A lysine on one helix of the target, the ATP-dependent Clp protease proteolytic subunit, stands out in a largely greasy site: it forms salt bridges with a cluster of aspartates on an 80-residue minibinder.

Target sequence: MKTLKFNGTIIPDALGPVYDFIKRSNVTPKTMTDFLENAKGEDVLLSMSSGGGEITAASDMYTALKKYPGKVNVEITGNSASAATIVMLGADHVAISPSASVMIHNVQSGAQGDYRDLGNEAGASKNLSEGFAEMYAQKMNKSIDEVKELMDATTWYNAKQAKEAGLVDEIMFESAPMMVASDDLLLSDEAVSKINALMQNDKEPTMNIEFNPEQMKQLTNMIDEKIAAVKAEFEVNNSADKPLKNQKFKPMFGGIK

Starting binder: SEAKPQIIRYIDEDGDQITIAIFKYDEDGEPSKNPQGPLQPGEILMVLIIIRNPDQEDITIFRFVVQDDGSFKEVPFGWI

The predicted pose of the binder on its target:
Amino acid sequence: MKTLKFNGTIIPDALGPVYDFIKRSNVTPKTMTDFLENAKGEDVLLSMSSGGGEITAASDMYTALKKYPGKVNVEITGNSASAATIVMLGADHVAISPSASVMIHNVQSGAQGDYRDLGNEAGASKNLSEGFAEMYAQKMNKSIDEVKELMDATTWYNAKQAKEAGLVDEIMFESAPMMVASDDLLLSDEAVSKINALMQNDKEPTMNIEFNPEQMKQLTNMIDEKIAAVKAEFEVNNSADKPLKNQKFKPMFGGIK
Amino acid sequence: SEAKPQIIRYIDEDGDQITIAIFKYDEDGEPSKNPQGPLQPGEILMVLIIIRNPDQEDITIFRFVVQDDGSFKEVPFGWI
């Protein structure tokens, strides 16, 4: 059985060079289609640990899986959250590790402009979330209204809850004893330092984009605004004054330890 | 490589290391075949921002489409 490691952030093909530049774990529609073409109709396994990512890429992967003539199996090893659950719904059978989790929530996006632009984006996000609610409802054998409430709440499921909710079909290792209870399961500071050093890959880029003065001013202002927004989100997320149950999502760029 | 970014690096007023990588794509979302030319309407810029200090690294990406008048319009990603 051919296995795809479905680890990290779901991204569109165009972001592949960006993620390669920063050496972040990712999965693209091209990665999925190349894997499925190589499998030549044989049964396949996706070994999944993903917090989600970009909706269109996830939809493309879902479609590729649904068109695939062989049996599609998913094993959730770490998590299947957000857009990753859409890909998971393309499988014929979903198993979950006892230590893993699943999360479902509404589509998140943004817009700039007047109230018409903001209203149009809100409408599009709602329509996409309702479509996903229908897909979850069919998998879970629940009403769409029940699923919408679960998505509004940003619901996290442990392995047992995911099985009971109908999001997964099987819990892996159900008869196996827990083998390890060690304080050394966390990465050491030395291991974290080595991982960070490997992620530093300096290549000298040669692209020279020419901006006119108005473009440069606009770009500079937009970049400064984005930096300020990221720093403001960091301050809120690191505050100890409230439980950090479901943090505001920013684009995930692979695993950080 | 297919899409080589333009890199801008500096240290901001907070002492954070800022890396900005700008990737240019054609209107079909393919890496630009004319990386040195002026921006054309319909072209896409992917802008990666890395904010680094000794304690953490924050990364964000945003996407712009070049308008007919040469201005930029942000096209948000549908993240989930």

None of these binders has been made or tested, so every structure and binding effect is a prediction. Each round applies swaps to the template, the best design so far, and only an improvement replaces it.

## Round 1: Near both ends

The first variant is E2->N/G78->I. Binder E2 has no steady partner, while loop residue G78 shares a backbone hydrogen bond with target I55. Does the pair weaken binding?

No, it is predicted to strengthen it, and both swaps enter the template. I78 keeps the bond and rests its side chain against I55, while N2 only grazes the target. Binder K4 also gains backbone bonds to target P205 and M207. Added hydrophobic contact plausibly helps, but either end could be responsible.

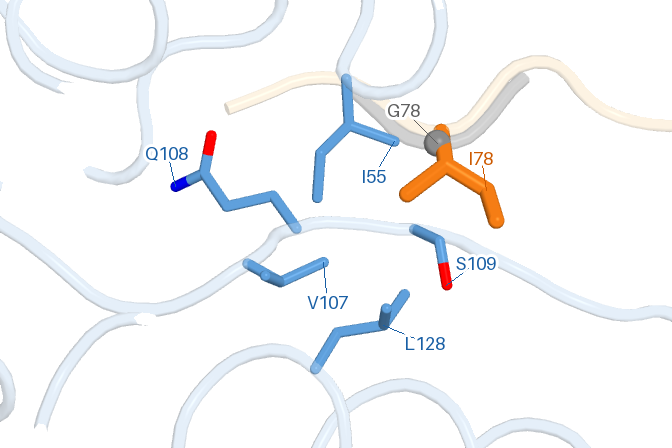
G78->I near target I55, V107 and L128, with the old residue in gray, the new in orange and the target's in blue. Throughout, dashed lines are the polar contacts of just the one model drawn; the text follows the consensus of the predictions, so the two can differ.

## Round 2: Strand 2 and a loop

Binder K24 lies against target M207 and I209, and S32 brushes M207. What's the verdict on K24->I/S32->Y?

Neutral: predicted binding is about the same, so the template stands. I24 only skims target F211, Y32 finds no steady partner, and binder K4 loses its new backbone bonds. These contacts may count for little, or gains elsewhere may offset them.

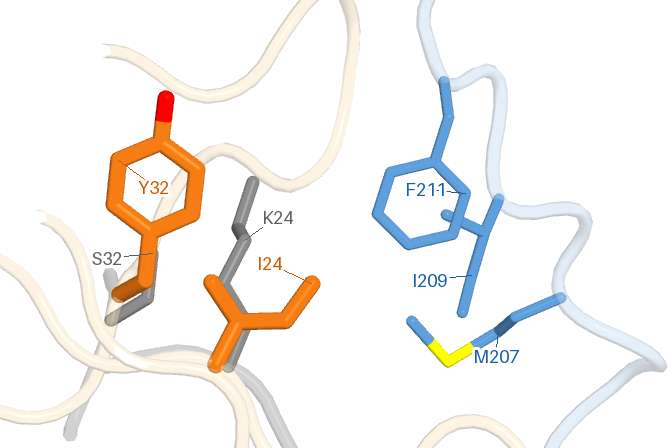
K24->I/S32->Y beside target M207, I209 and F211.

## Round 3: Isoleucine to valine

On strand 3, binder I51 touches I227 and V230 of a target helix. In what direction, if any, would I51->V move binding?

It stays put in the prediction, and I51 remains. Valine keeps both partners and also meets target F234, so either branched hydrophobic residue seems to serve.

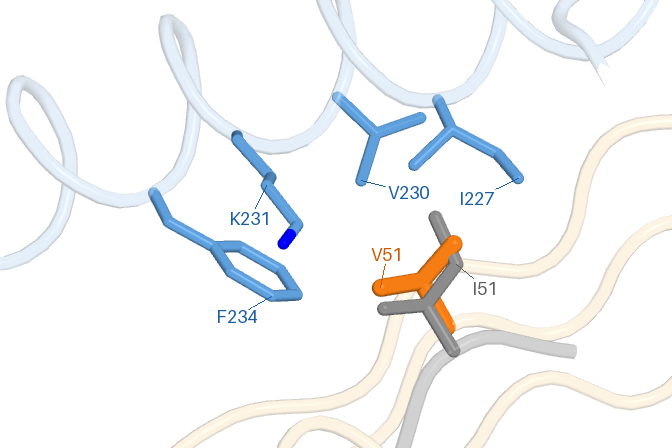
I51->V with target I227, V230 and F234.

## Round 4: The tail's tryptophan

Binder N2 grazes target P17 and E204. In the binder's tail, W79 contacts target L15, G53, E54 and F253, and shares a backbone bond with Q108. Does N2->K/W79->L reduce affinity?

Yes, computed affinity falls, and the pair is dropped. K2 stays peripheral, L79 merely brushes target Y19, and the pose shifts, with binder I78 losing its hold on target I55. The broad tryptophan ring probably seats the whole tail, though that swap isn't tested alone.

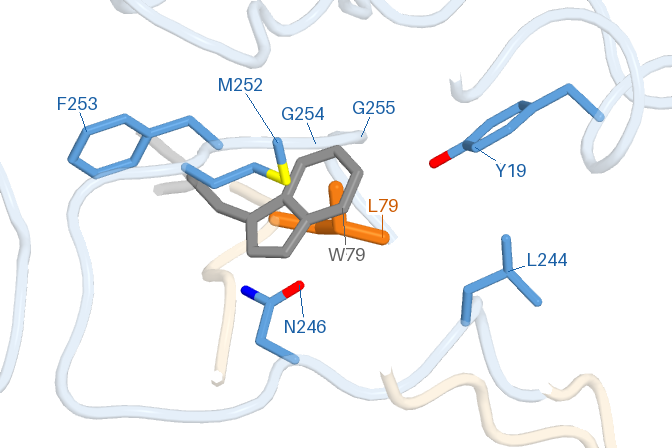
W79->L with target Y19, M252 and F253.

## Round 5: Into strand 1

Binder S1 skims target E204, while Q6 lies along target M207, N208 and I209, hydrogen-bonding to the I209 backbone. Can S1->D/Q6->R out-bind the template?

No, the prediction is a tie, and neither swap is kept. D1 has no steady contact, while R6 preserves the hydrogen bond and reaches target F211. The pose shifts, and the backbone bond to target M207 passes from binder K4 to P5, apparently an even trade.

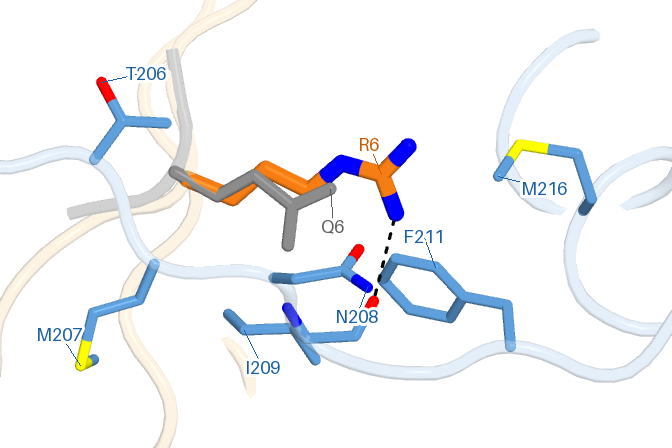
Q6->R alongside target M207, N208, I209 and F211.

## Round 6: Two isoleucines

On strand 4, binder I59 touches target F253. The binder's terminal I80 sits among target I55, S82, A83, N106, V107 and F132, with a backbone bond to G53. Does I59->F/I80->A weaken binding?

No, modelled binding strengthens, and the template takes both. F59 meets target Y19, I22 and R24. A80 retains I55, V107 and the G53 bond, and adds a backbone bond to A83. The ring may cover its patch better, and alanine may let the backbone settle closer, but their contributions can't be separated.

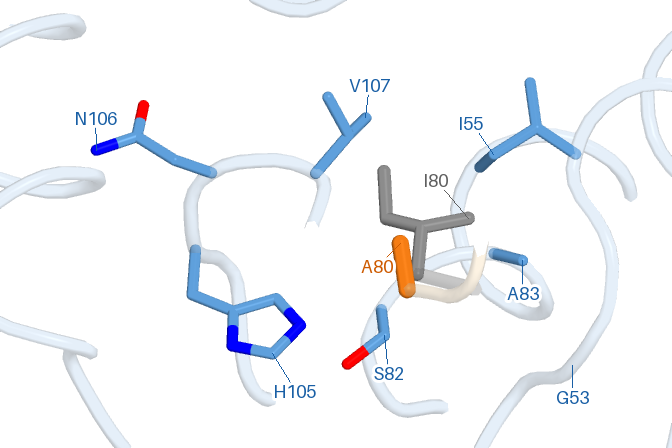
I80->A amid target G53, I55, A83 and V107.

## Round 7: A pair of leucines

Binder M46, on strand 3, touches target L15, and F59 lies against target Y19, I22 and R24. What's the verdict on M46->L/F59->L?

Unfavourable, with weaker predicted binding, so the template holds. L46 keeps L15 and adds target A14, but L59 reaches only I22, and binder I51 and D58 lose target F234. The missing ring is the likelier cause, although L46 may contribute.

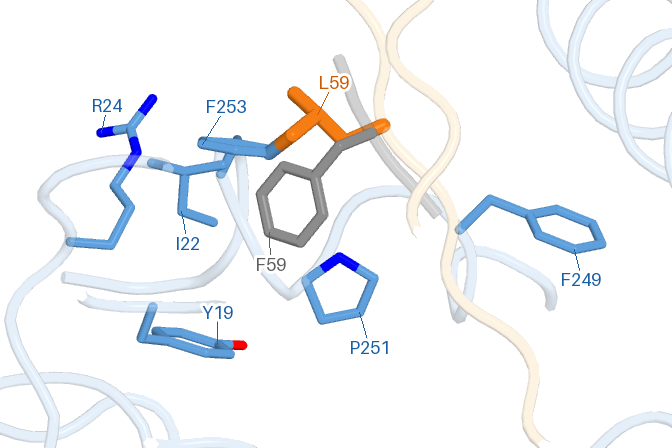
F59->L facing target Y19, I22 and R24.

## Round 8: A larger ring

Next is I7->V/F59->W. Binder I7, on strand 1, leans on target F21, and F59 still spans target Y19, I22 and R24. Which way, if any, does binding move?

Neither way, by the prediction, and the template is unchanged. V7 still reaches F21, and W59 covers Y19 and I22 but not R24. Extra ring area seems to buy nothing.

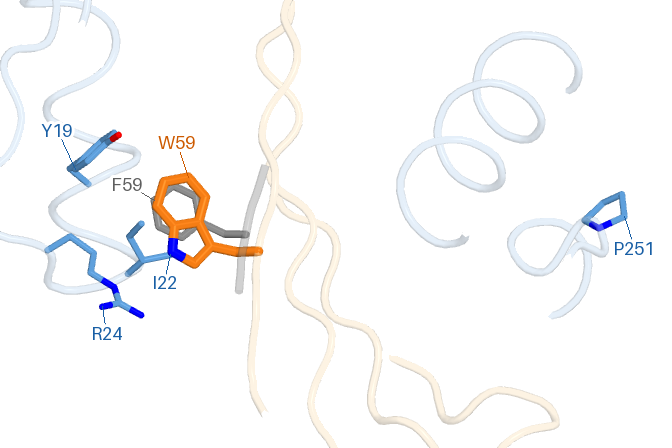
F59->W near target Y19, I22 and R24.

## Round 9: Adding a hydroxyl

Binder K4 touches target T206 and pairs with the backbone of P205 and M207, while F59 has the same partners as before. Does K4->L/F59->Y reduce affinity?

No, expected affinity is left about as is, and so is the template. Y59 hydrogen-bonds to target Y19 and keeps I22 and R24, while L4 makes a backbone bond to T206 instead. The hydroxyl may gain little because it must give up bonds to water.

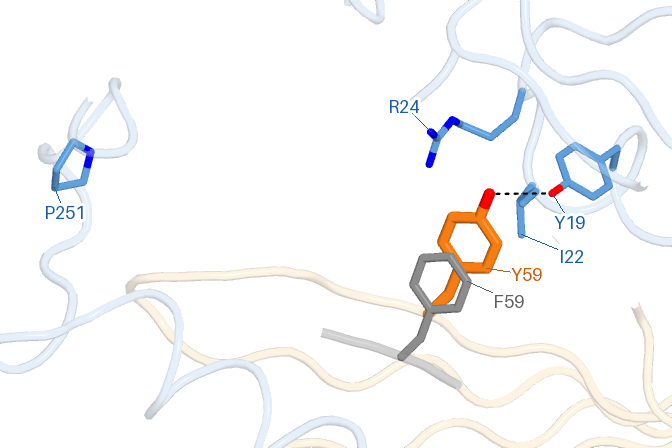
F59->Y beside target Y19, I22 and R24.

## Round 10: The N-terminal loop

Binder K4 runs along target P205 to M207, and its neighbour P5 rests on target F21. Can K4->D/P5->W out-bind the template?

No, they tie in the prediction, and the template stays. D4 hydrogen-bonds to target T206 and touches M207, while W5 keeps F21 and adds target K203. This loop seems able to meet the target in several comparable ways.

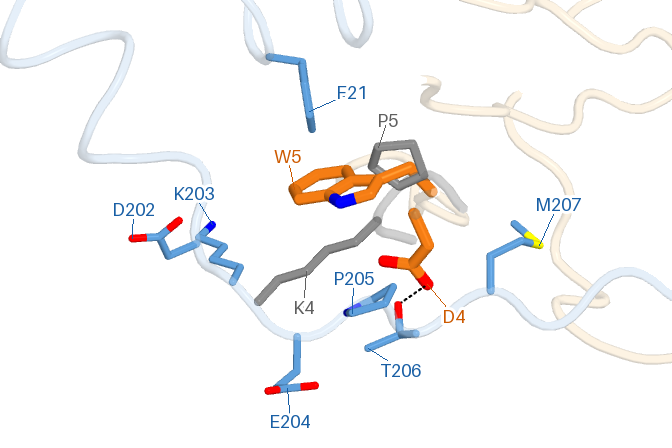
K4->D/P5->W with target F21, K203, T206 and M207.

## Round 11: A ring and a charge

On strand 2, binder F23 nestles against target P17, V18 and F21. On strand 5, E74 forms a salt bridge with target K226. Does F23->Y/E74->I weaken binding?

Yes, it is predicted to, and both swaps are discarded. Y23 loses target F21, as does binder P5, and I74 exchanges the salt bridge for contact with target Q112 and M222. A hydroxyl may sit poorly in the greasy patch around F21, but either swap could carry the cost.

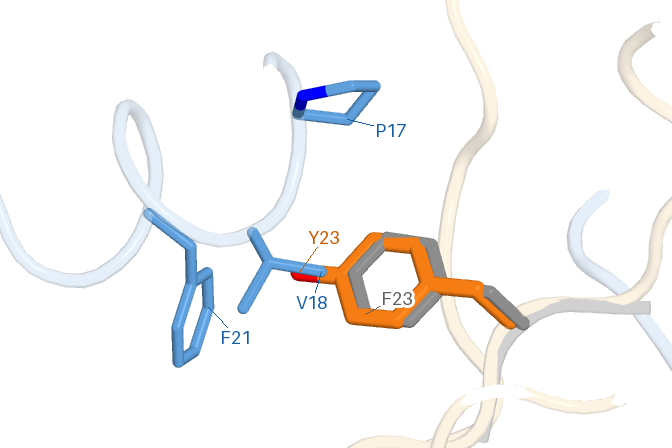
F23->Y against target P17, V18 and F21.

## Round 12: Along the helix

Binder F62, on strand 4, touches target M222, I223 and K226. Binder F72, on strand 5, touches target F211, Q215, Q218 and L219. What's the verdict on F62->Q/F72->L?

Neutral, with computed binding about level, so neither is adopted. Q62 keeps only K226, while L72 retains Q215, L219 and a backbone bond to Q218. Neither ring looks essential, though new contacts elsewhere may compensate.

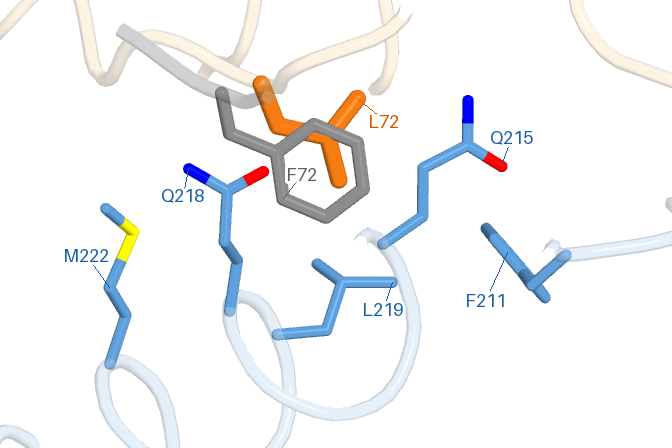
F72->L with target F211, Q215, Q218 and L219.

## Round 13: Glutamate to aspartate

Binder E74 still forms its salt bridge with target K226. In what direction, if any, would E74->D move binding?

Upward, in the prediction, and D74 joins the template. The shorter acid gives up the bridge and touches target M222, while binder F62 gains target L219 and binder F64 gains target Q218. This lone swap earns the credit, perhaps by letting nearby strands settle against the helix. The M222 contact alone is an unconvincing explanation, since I74 makes it too.

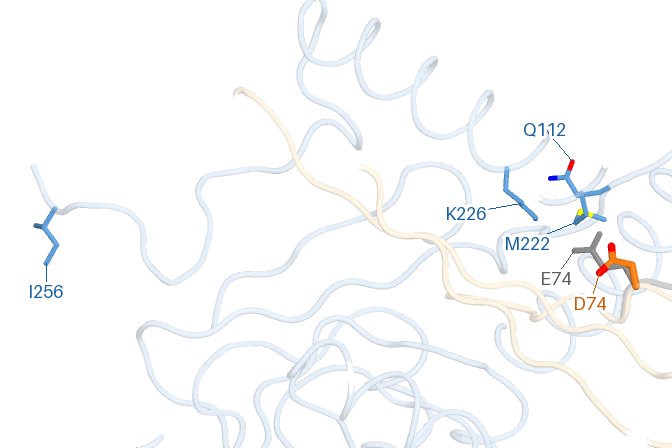
E74->D near target Q112, M222 and K226.

## Round 14: One smaller, one larger

On strand 4, binder F64 contacts target Q218, L219 and M222. In the tail, F77 contacts target P12, L15 and E54. Does F64->S/F77->W reduce affinity?

No, modelled affinity is much the same, and the template carries on. S64 only grazes M222, and W77 keeps L15 and E54. Binder F72 picks up L219 and M222, possibly covering for the missing ring.

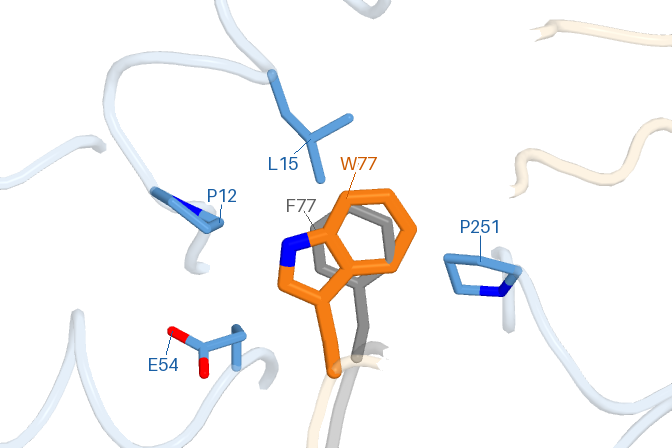
F77->W beside target P12, L15 and E54.

## Round 15: Neighbours on strand 4

Binder F62 and F64 share target L219 and M222, with F62 also reaching I223 and K226, and F64 reaching Q218. Can F62->M/F64->L out-bind the template?

Yes, it is predicted to, and both swaps are kept. M62 holds M222, I223 and K226, and L64 touches M222. Binder V47 gains target I223, and binder F72 gains target L219. Slimmer side chains may ease crowding against the helix, though neither swap is isolated.

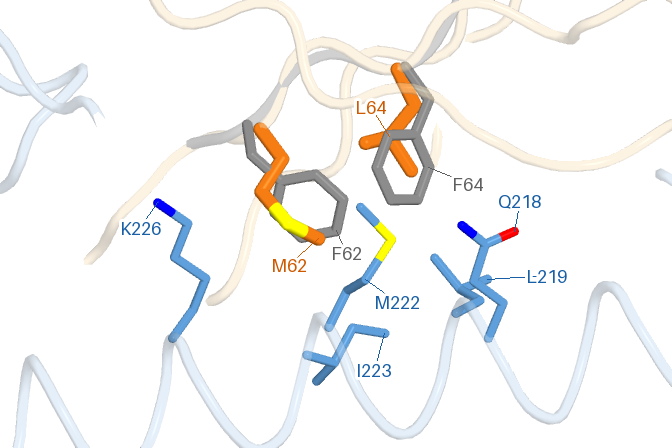
F62->M/F64->L along target L219, M222, I223 and K226.

## What this target wants

The round 15 design is the best overall, with predicted binding far better than the start's. It carries E2->N/I59->F/F62->M/F64->L/E74->D/G78->I/I80->A.

Final binder: SNAKPQIIRYIDEDGDQITIAIFKYDEDGEPSKNPQGPLQPGEILMVLIIIRNPDQEDFTIMRLVVQDDGSFKDVPFIWA

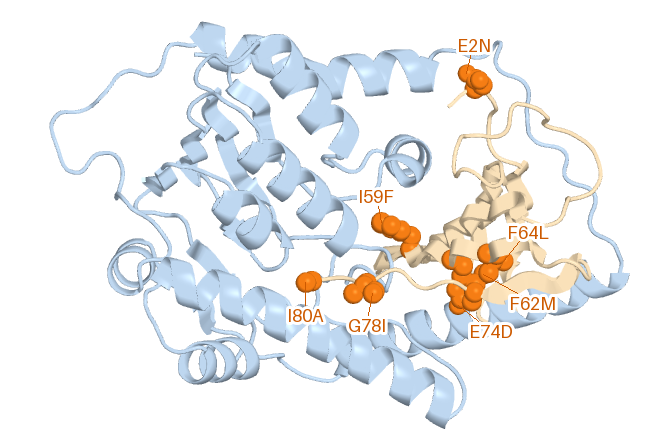
The final complex, with the target in pale blue, the binder in pale orange and side chains that differ from the start as orange spheres.

The predictions favor a hydrophobic sheet spanning two helical regions. Binder F23 and L48 cover target V18 and F21, and an aromatic residue at binder position 59 meets target I22, with phenylalanine, tyrosine and tryptophan variants faring alike. Along target M222 to F234, branched residues suit binder positions 49 and 51, methionine and leucine together beat rings at 62 and 64, and aspartate beats glutamate at 74. Binder D12, D14 and D16 pair with target K231, though no round tests them.

In the binder's tail, the favored combination is I78, W79 and a small A80, whose backbones bond to target I55, Q108, G53 and A83. The N-terminal loop is more forgiving. The swaps to avoid are leucine at binder position 59 or 79, and tyrosine at 23 with isoleucine at 74, bearing in mind that each warning comes from a paired swap.